# Mutating a minibinder against a sunflower pentatricopeptide repeat protein

The target is a putative pentatricopeptide repeat protein from Helianthus annuus.

Target sequence: MYGTVVNGLCKAGHTSKALELLRFMEASSCKPNVYQYNTIIDSLCKDKMVDHALEIFAKMVEKGVVADRNLAMDLFDELCLKGLKPNVRTYTVMISVYCQEGLFGIAKEFVRKREENGYLPNSVTYNVIVQEFLKQNEFQEANIFLEEMIDRGFFPDATTFSLLLHLTPSIRQDSPMQTIVQKLVNL

Starting binder: SDEELKDIMFTMIRGKLRRMKKLKMTPKQREIYRDIKAEARKMKKEDASLQEVVELLKIAQALLQKVQQ

Predicted structure:
Amino acid sequence: MYGTVVNGLCKAGHTSKALELLRFMEASSCKPNVYQYNTIIDSLCKDKMVDHALEIFAKMVEKGVVADRNLAMDLFDELCLKGLKPNVRTYTVMISVYCQEGLFGIAKEFVRKREENGYLPNSVTYNVIVQEFLKQNEFQEANIFLEEMIDRGFFPDATTFSLLLHLTPSIRQDSPMQTIVQKLVNL
Amino acid sequence: SDEELKDIMFTMIRGKLRRMKKLKMTPKQREIYRDIKAEARKMKKEDASLQEVVELLKIAQALLQKVQQ
Repeated sequence: MYGTVVNGLCKAGHTSKALELLRFMEASSCKPNVYQYNTIIDSLCKDKMVDHALEIFAKMVEKGVVADRNLAMDLFDELCLKGLKPNVRTYTVMISVYCQEGLFGIAKEFVRKREENGYLPNSVTYNVIVQEFLKQNEFQEANIFLEEMIDRGFFPDATTFSLLLHLTPSIRQDSPMQTIVQKLVNL
Repeated sequence: SDEELKDIMFTMIRGKLRRMKKLKMTPKQREIYRDIKAEARKMKKEDASLQEVVELLKIAQALLQKVQQ
């Protein structure tokens, strides 16, 4: 089983080869599990490669593998203390992590500090932020970011729209806007 | 709360209207665009129900789809 080989390579200090095997597994029908990802993350942490460890964590989240959010937050704090800058991909994933842990104040502060340093959110980052605040019923904060993204020329994606509709009651009633609806039908 | 959700819905409507404004609209589409904009202002002034605002958002989305065709 490839997982045993990954663990052995990490124990022997061959983190680069373990990463190659992990990438091979990702391309195959034998997908890495949480244990193999965490083993490599631990190996990278021992090698003091915090930026690489966070990139593996971001990959876990993108592939739908349940990740250790507390470890990711600790690594992110260490990366920031070292003065290193995460890429937009990692940054977006960490915003989602902070929101899912209920740490909305930290997530907001992080976004604002990065903006002050010239690292503006892109369309994907804005949509993730709005979606996470909506999922957690933080509607005032969700609206603040939504207004900001629209003002900057970005637009909510279909996921954001669908999520918002799911938050409303499904009560169907006749529309008082029948004139507008009729005009729309006649297009 | 319903008030917070209404604020989000109005922001979404504004976003869809701004997106349409950047596209070319036929005169009939532009008439509907103006009607949606006027109705949104009226709903804010009259404190419309959440359901009414959701329906206007769905109408705005439907118009945006036709403008993009």

All structures and binding changes here were predicted computationally, and none was confirmed by measurement.

## Variant 1

So, Gly15His with Glu31Asp and Leu50Val versus the starting design: predicted binding was far weaker. No reliable pose emerged. Gly15 in helix 1 had grazed target Ile150 and Phe155, so histidine may have crowded that spot, though the other mutations could have contributed.

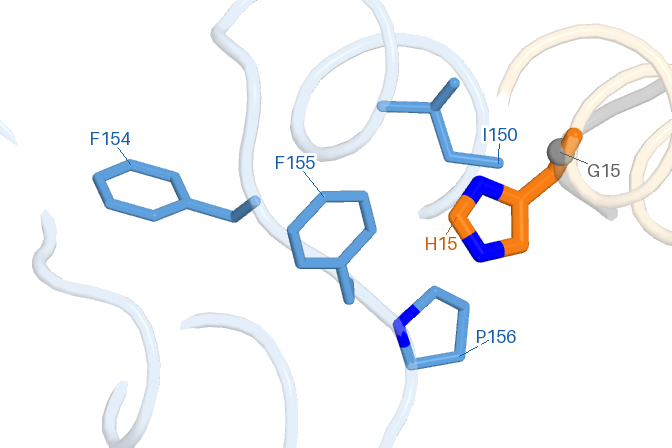
Gly15His near target Ile150, Phe155 and Pro156, with the old side chain gray, the new one orange and target residues blue. In every panel, a dashed line is a polar contact in that particular model; the discussion ignores those that don't recur across predictions.

## Variant 2

Modelled with the target, Arg18Tyr seemed no different as a binder. This helix 1 position traded a salt bridge with target Asp151 for packing against target Phe155, perhaps an even exchange. The starting design stayed.

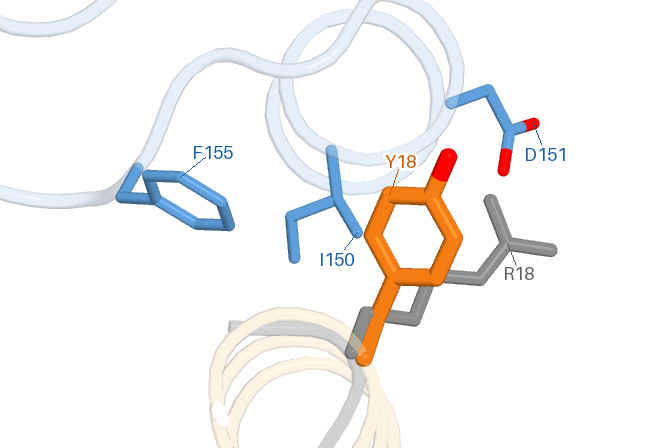
Arg18Tyr beside target Ile150, Asp151 and Phe155.

## Variant 3

Glu4Asn with Arg14Asn and Gln51Tyr was predicted to perform worse than the starting design. In helix 1, Asn4 still touched target Phe139 but lost the hydrogen bond to Gln140, while the short, neutral Asn14 lost the salt bridge to target Asp151. Either loss could have mattered. Position 51 stayed peripheral.

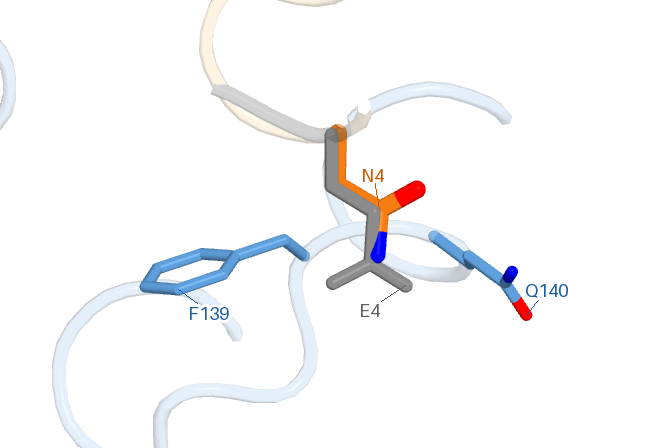
Glu4Asn beside target Phe139 and Gln140.

## Variant 4

The model said Asp35Trp, Leu56Val and Gln61Met together greatly weakened the interface. Asp35 in helix 2 had paired with target Lys183, while Leu56 and Gln61 in helix 3 had rested on target Met177 and Phe161, respectively. Without a dependable pose, the cause remained unclear.

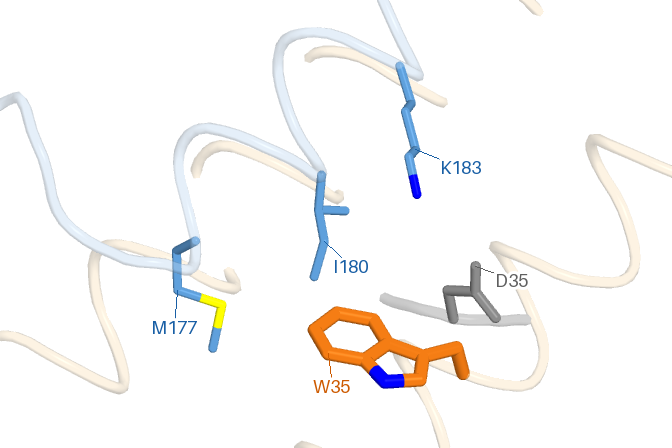
Asp35Trp near target Met177, Ile180 and Lys183.

## Variant 5

With Glu4Arg, Glu31Arg and Ile32Pro, predicted binding was far weaker, and the placement was uncertain. Arg31 replaced the partner of target Lys183 with a like charge. Proline may also have distorted helix 2, where Ile32 had lain against target Lys183, Leu184 and Leu187.

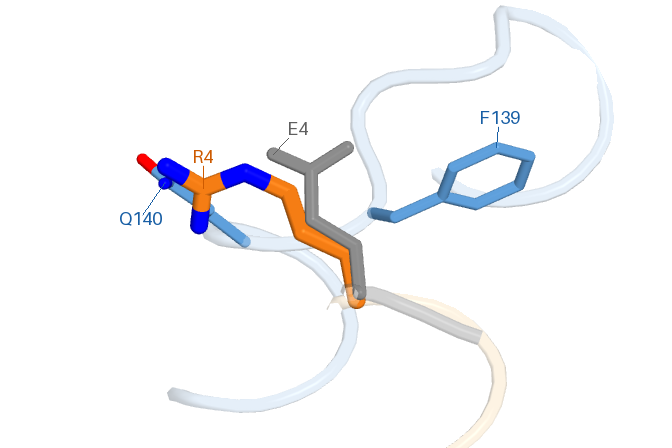
Glu4Arg near target Phe139 and Gln140, overlaid on the earlier design's pose.

## Variant 6

The modelled Arg14Gln, Glu31Asp and Leu63Glu variant looked like a much weaker binder. It had no trustworthy pose. Plausible costs were removing the charge that paired with target Asp151 and putting a carboxylate where Leu63 had met the hydrophobic target Leu184.

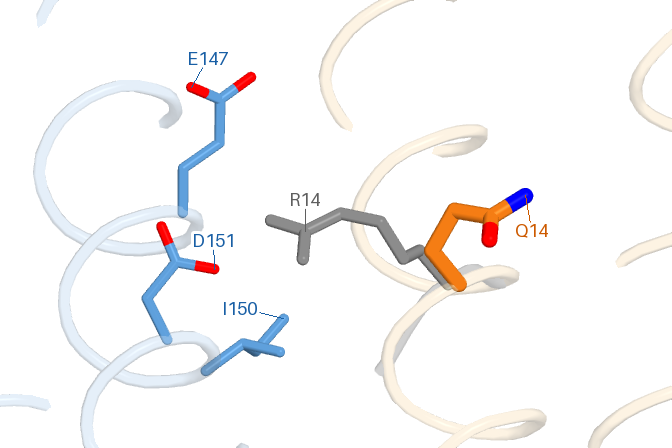
Arg14Gln near target Glu147, Ile150 and Asp151, overlaid on the earlier design's pose.

## Variant 7

Against the target, Arg18Met with Glu31Asp and Leu50Tyr was expected to perform worse. Met18 exchanged the salt bridge to target Asp151 for contact with Ile150. Asp31 still paired with target Lys183, and Tyr50 settled against target Thr168 and Pro169. Binder Met9 lost target Leu164, but no single cause stood out.

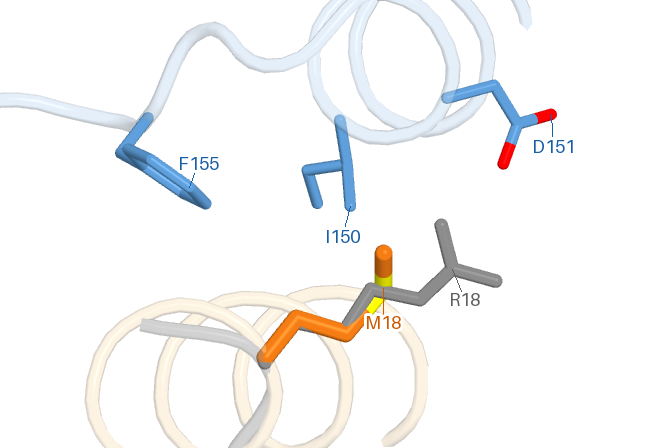
Arg18Met beside target Ile150, Asp151 and Phe155.

## Variant 8

According to the model, Leu63Ile left the interface about as strong. Isoleucine kept the hydrophobic contact between helix 3 and target Leu184, although binder Ala62 lost touch with that residue. The mutation was not kept.

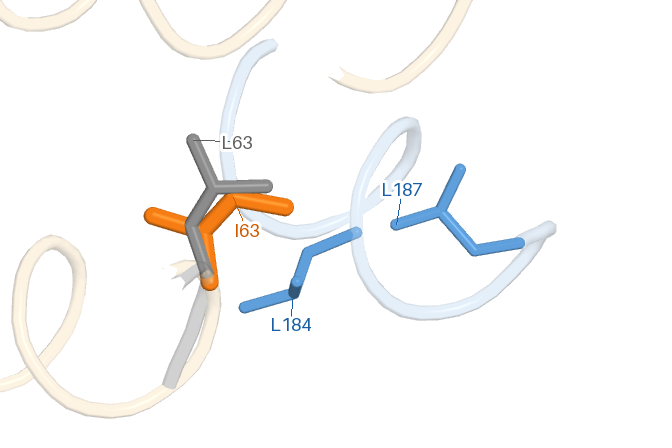
Leu63Ile beside target Leu184 and Leu187.

## Variant 9

Val54Ala versus the starting design: predicted binding was about the same. Alanine in helix 3 still reached target Thr168, while binder Leu5 and Lys58 picked up target Leu167 and Leu165, respectively. Valine's extra bulk seemed dispensable, but the starting design stayed.

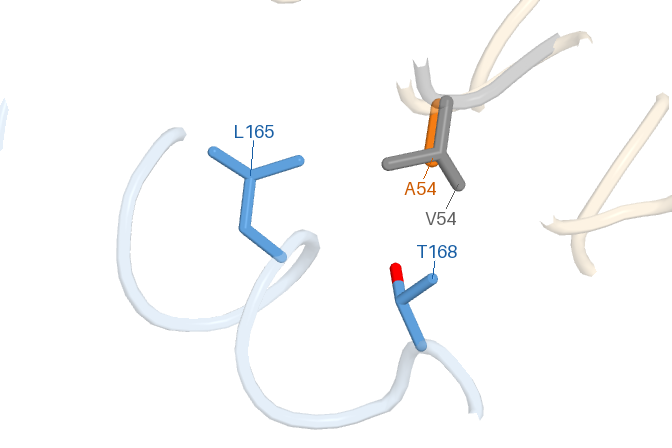
Val54Ala beside target Leu165 and Thr168.

## Variant 10

In the modelled complex, Ile8Val appeared to be a stronger binder and became the best design so far. Valine kept the helix 1 contacts with target Phe139, Asn143 and Leu164. Binder Glu55 gained target Ser175, while Glu4 lost its hydrogen bond to target Gln140. The smaller side chain may have seated more comfortably, but the contacts did not clearly explain the gain.

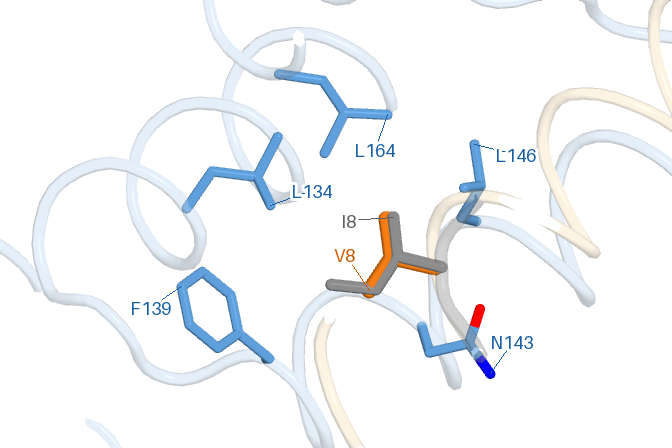
Ile8Val among target Phe139, Asn143, Leu146 and Leu164.

## Variant 11

Asp7Leu with Arg14Val was predicted to perform far worse than the best design so far. No convincing pose formed. Asp7 had only brushed target Asn143, so losing the salt bridge from Arg14 to target Asp151 was the likelier cause, though it was not tested alone.

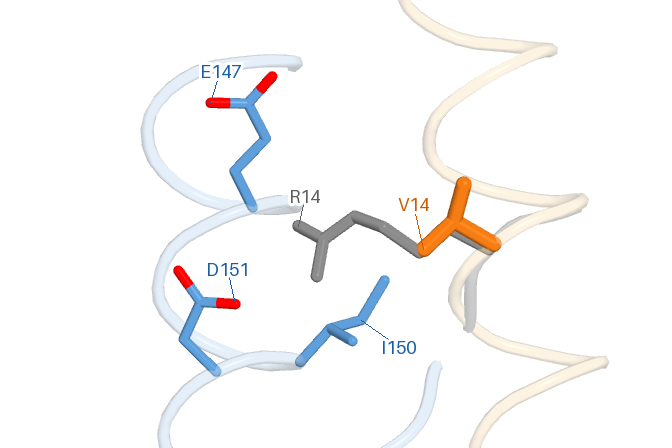
Arg14Val near target Glu147, Ile150 and Asp151, overlaid on the earlier design's pose.

## Variant 12

The model said Arg18Pro with Gln29Arg weakened the interface considerably. Arg29 still lay against target Leu187, but Pro18 held no stable contact, and binder Lys22 lost target Phe155. Proline lacks a backbone NH and probably disturbed this stretch of helix 1.

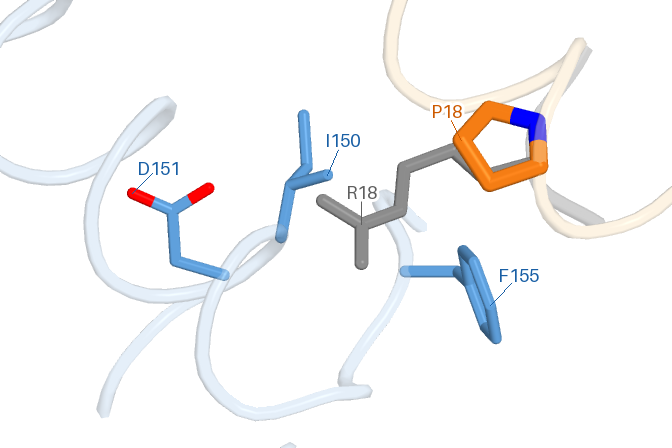
Arg18Pro near target Ile150, Asp151 and Phe155.

## Variant 13

So, Lys58Leu versus the best design so far: predicted binding was far weaker. Lysine in helix 3 had touched target Leu165, and leucine added Phe161 and Ile171, while binder Lys22 lost target Phe155. That extra packing did not explain the drop. Perhaps the site suited a flexible, charged side chain better than a branched hydrophobic one.

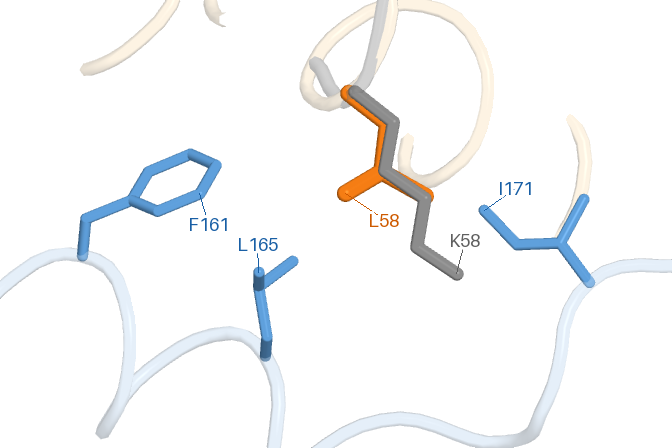
Lys58Leu among target Phe161, Leu165 and Ile171.

## Variant 14

Modelled with the target, Arg18Lys plus Arg19Gln seemed a stronger binder, and both were carried forward alongside Val8. Lys18 gave up the salt bridge to target Asp151, instead hydrogen bonding to the backbone of Ile150 and leaning on Phe155. Gln19 kept its contact with target Phe155. Lysine can offer both an aliphatic stem and a donor tip, which may have suited this spot, but neither mutation was isolated.

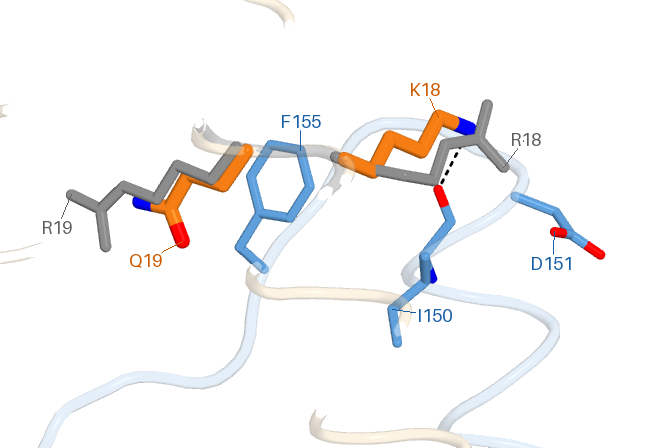
Arg18Lys and Arg19Gln beside target Ile150, Asp151 and Phe155.

## Variant 15

Met9Ile with Met12Phe and Glu55Phe was predicted to perform better and became the best design so far. Phe12 kept methionine's contacts with target Leu146, Pro156, Phe161 and Leu164 and added Thr160. In helix 3, Phe55 extended beyond target Met177 to Pro176 and Val181. Ile9 kept target Leu164 but lost Thr168. Aromatic rings plausibly covered these largely nonpolar patches better, although the credit belonged to the set.

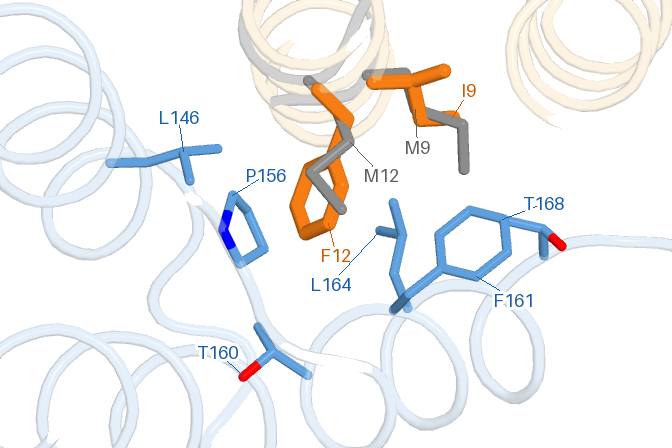
Met12Phe and Met9Ile among target Leu146, Pro156, Thr160, Phe161, Leu164 and Thr168.

## Variant 16

In the model, Ile32His with Ile36Trp weakened the interface. His32 kept target Leu184 and Leu187 but lost Lys183, and Trp36 found no lasting partner. In helix 1, Ile9 and Phe12 lost target Leu164 and Leu146, respectively, suggesting that changes in helix 2 had shifted the overall fit.

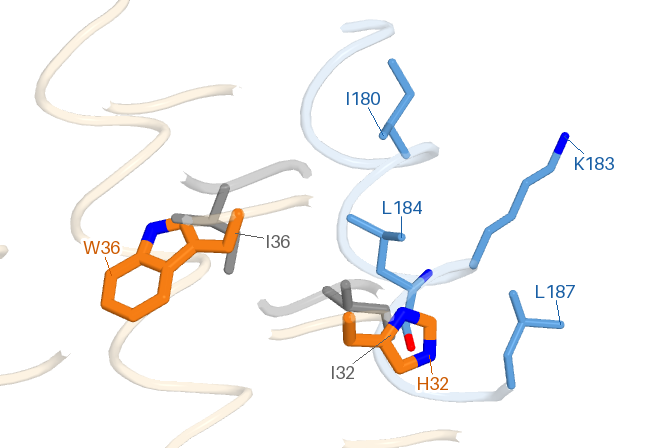
Ile32His and Ile36Trp near target Ile180, Lys183, Leu184 and Leu187.

## Variant 17

Lys16Trp with Asp35Trp versus the best design so far: predicted binding was weaker. Trp16 merely retained target Phe161. Trp35 reached target Val181 but gave up Ile180 and the salt bridge to Lys183, and binder Lys18 lost its hydrogen bond to the target backbone. The added bulk apparently did not repay those polar losses.

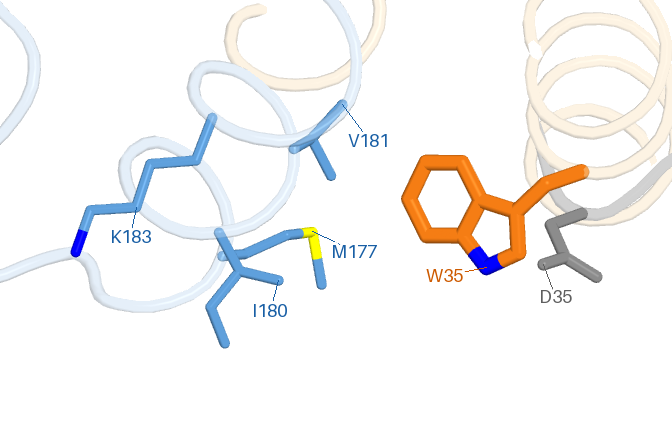
Asp35Trp near target Met177, Ile180, Val181 and Lys183.

## Variant 18

The modelled Glu39Met, Gln51Ser and Lys58Ile variant appeared to be a weaker binder. Met39 in helix 2 kept target Met177 and Ile180, Ser51 stayed peripheral, and Ile58 added target Leu165 to Ile171. Binder Glu4, which had regained its hydrogen bond to target Gln140, lost it again. The result echoed Lys58Leu, though here position 58 was not changed alone.

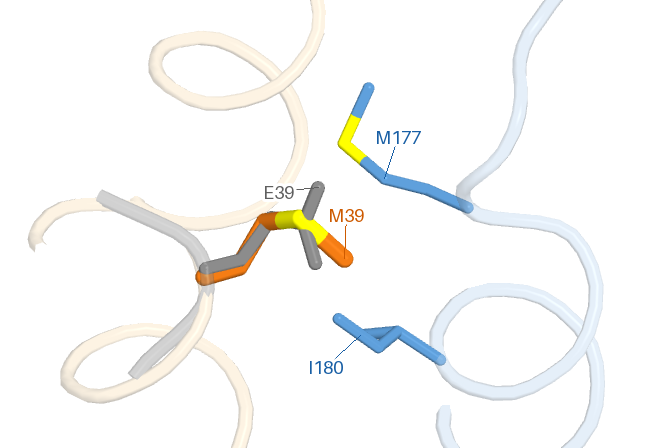
Glu39Met beside target Met177 and Ile180.

## What this target wants

The best design overall was variant 15, carrying Ile8Val, Met9Ile, Met12Phe, Arg18Lys, Arg19Gln and Glu55Phe. It had a confidently modelled interface and was predicted to bind far better than the start.

Final binder: SDEELKDVIFTFIRGKLKQMKKLKMTPKQREIYRDIKAEARKMKKEDASLQEVVFLLKIAQALLQKVQQ

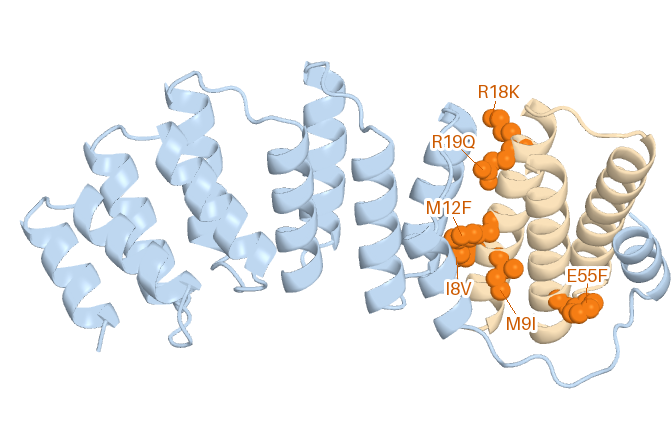
The final complex, with the target pale blue, the binder pale orange and side chains that differ from the start as orange spheres.

The predictions favored a hydrophobic center on helix 1: a compact Val8 against target Phe139 and Asn143 and, as part of a combination, Ile9 and Phe12 around target Leu164. That combination also put Phe55 over target Pro176, Met177 and Val181. Aliphatic side chains at binder positions 32 and 63 suited target Leu184, and position 54 tolerated alanine.

Around that packing, the predictions favored keeping Arg14, which finished paired with target Glu147 and Asp151, and acidic residues at 31 and 35 facing target Lys183. Every variant replacing Arg14 or Asp35 fared worse, though always with other mutations present. The salt bridge at binder position 18 was dispensable, and lysine there, alongside Gln19, did best.

The predictions argued against helical prolines and, less cleanly, against bulk at binder position 15, tryptophan at 35 or 36, and charge at 63. They also favored lysine over branched hydrophobic residues at 58, where extra contacts came with weaker predicted binding.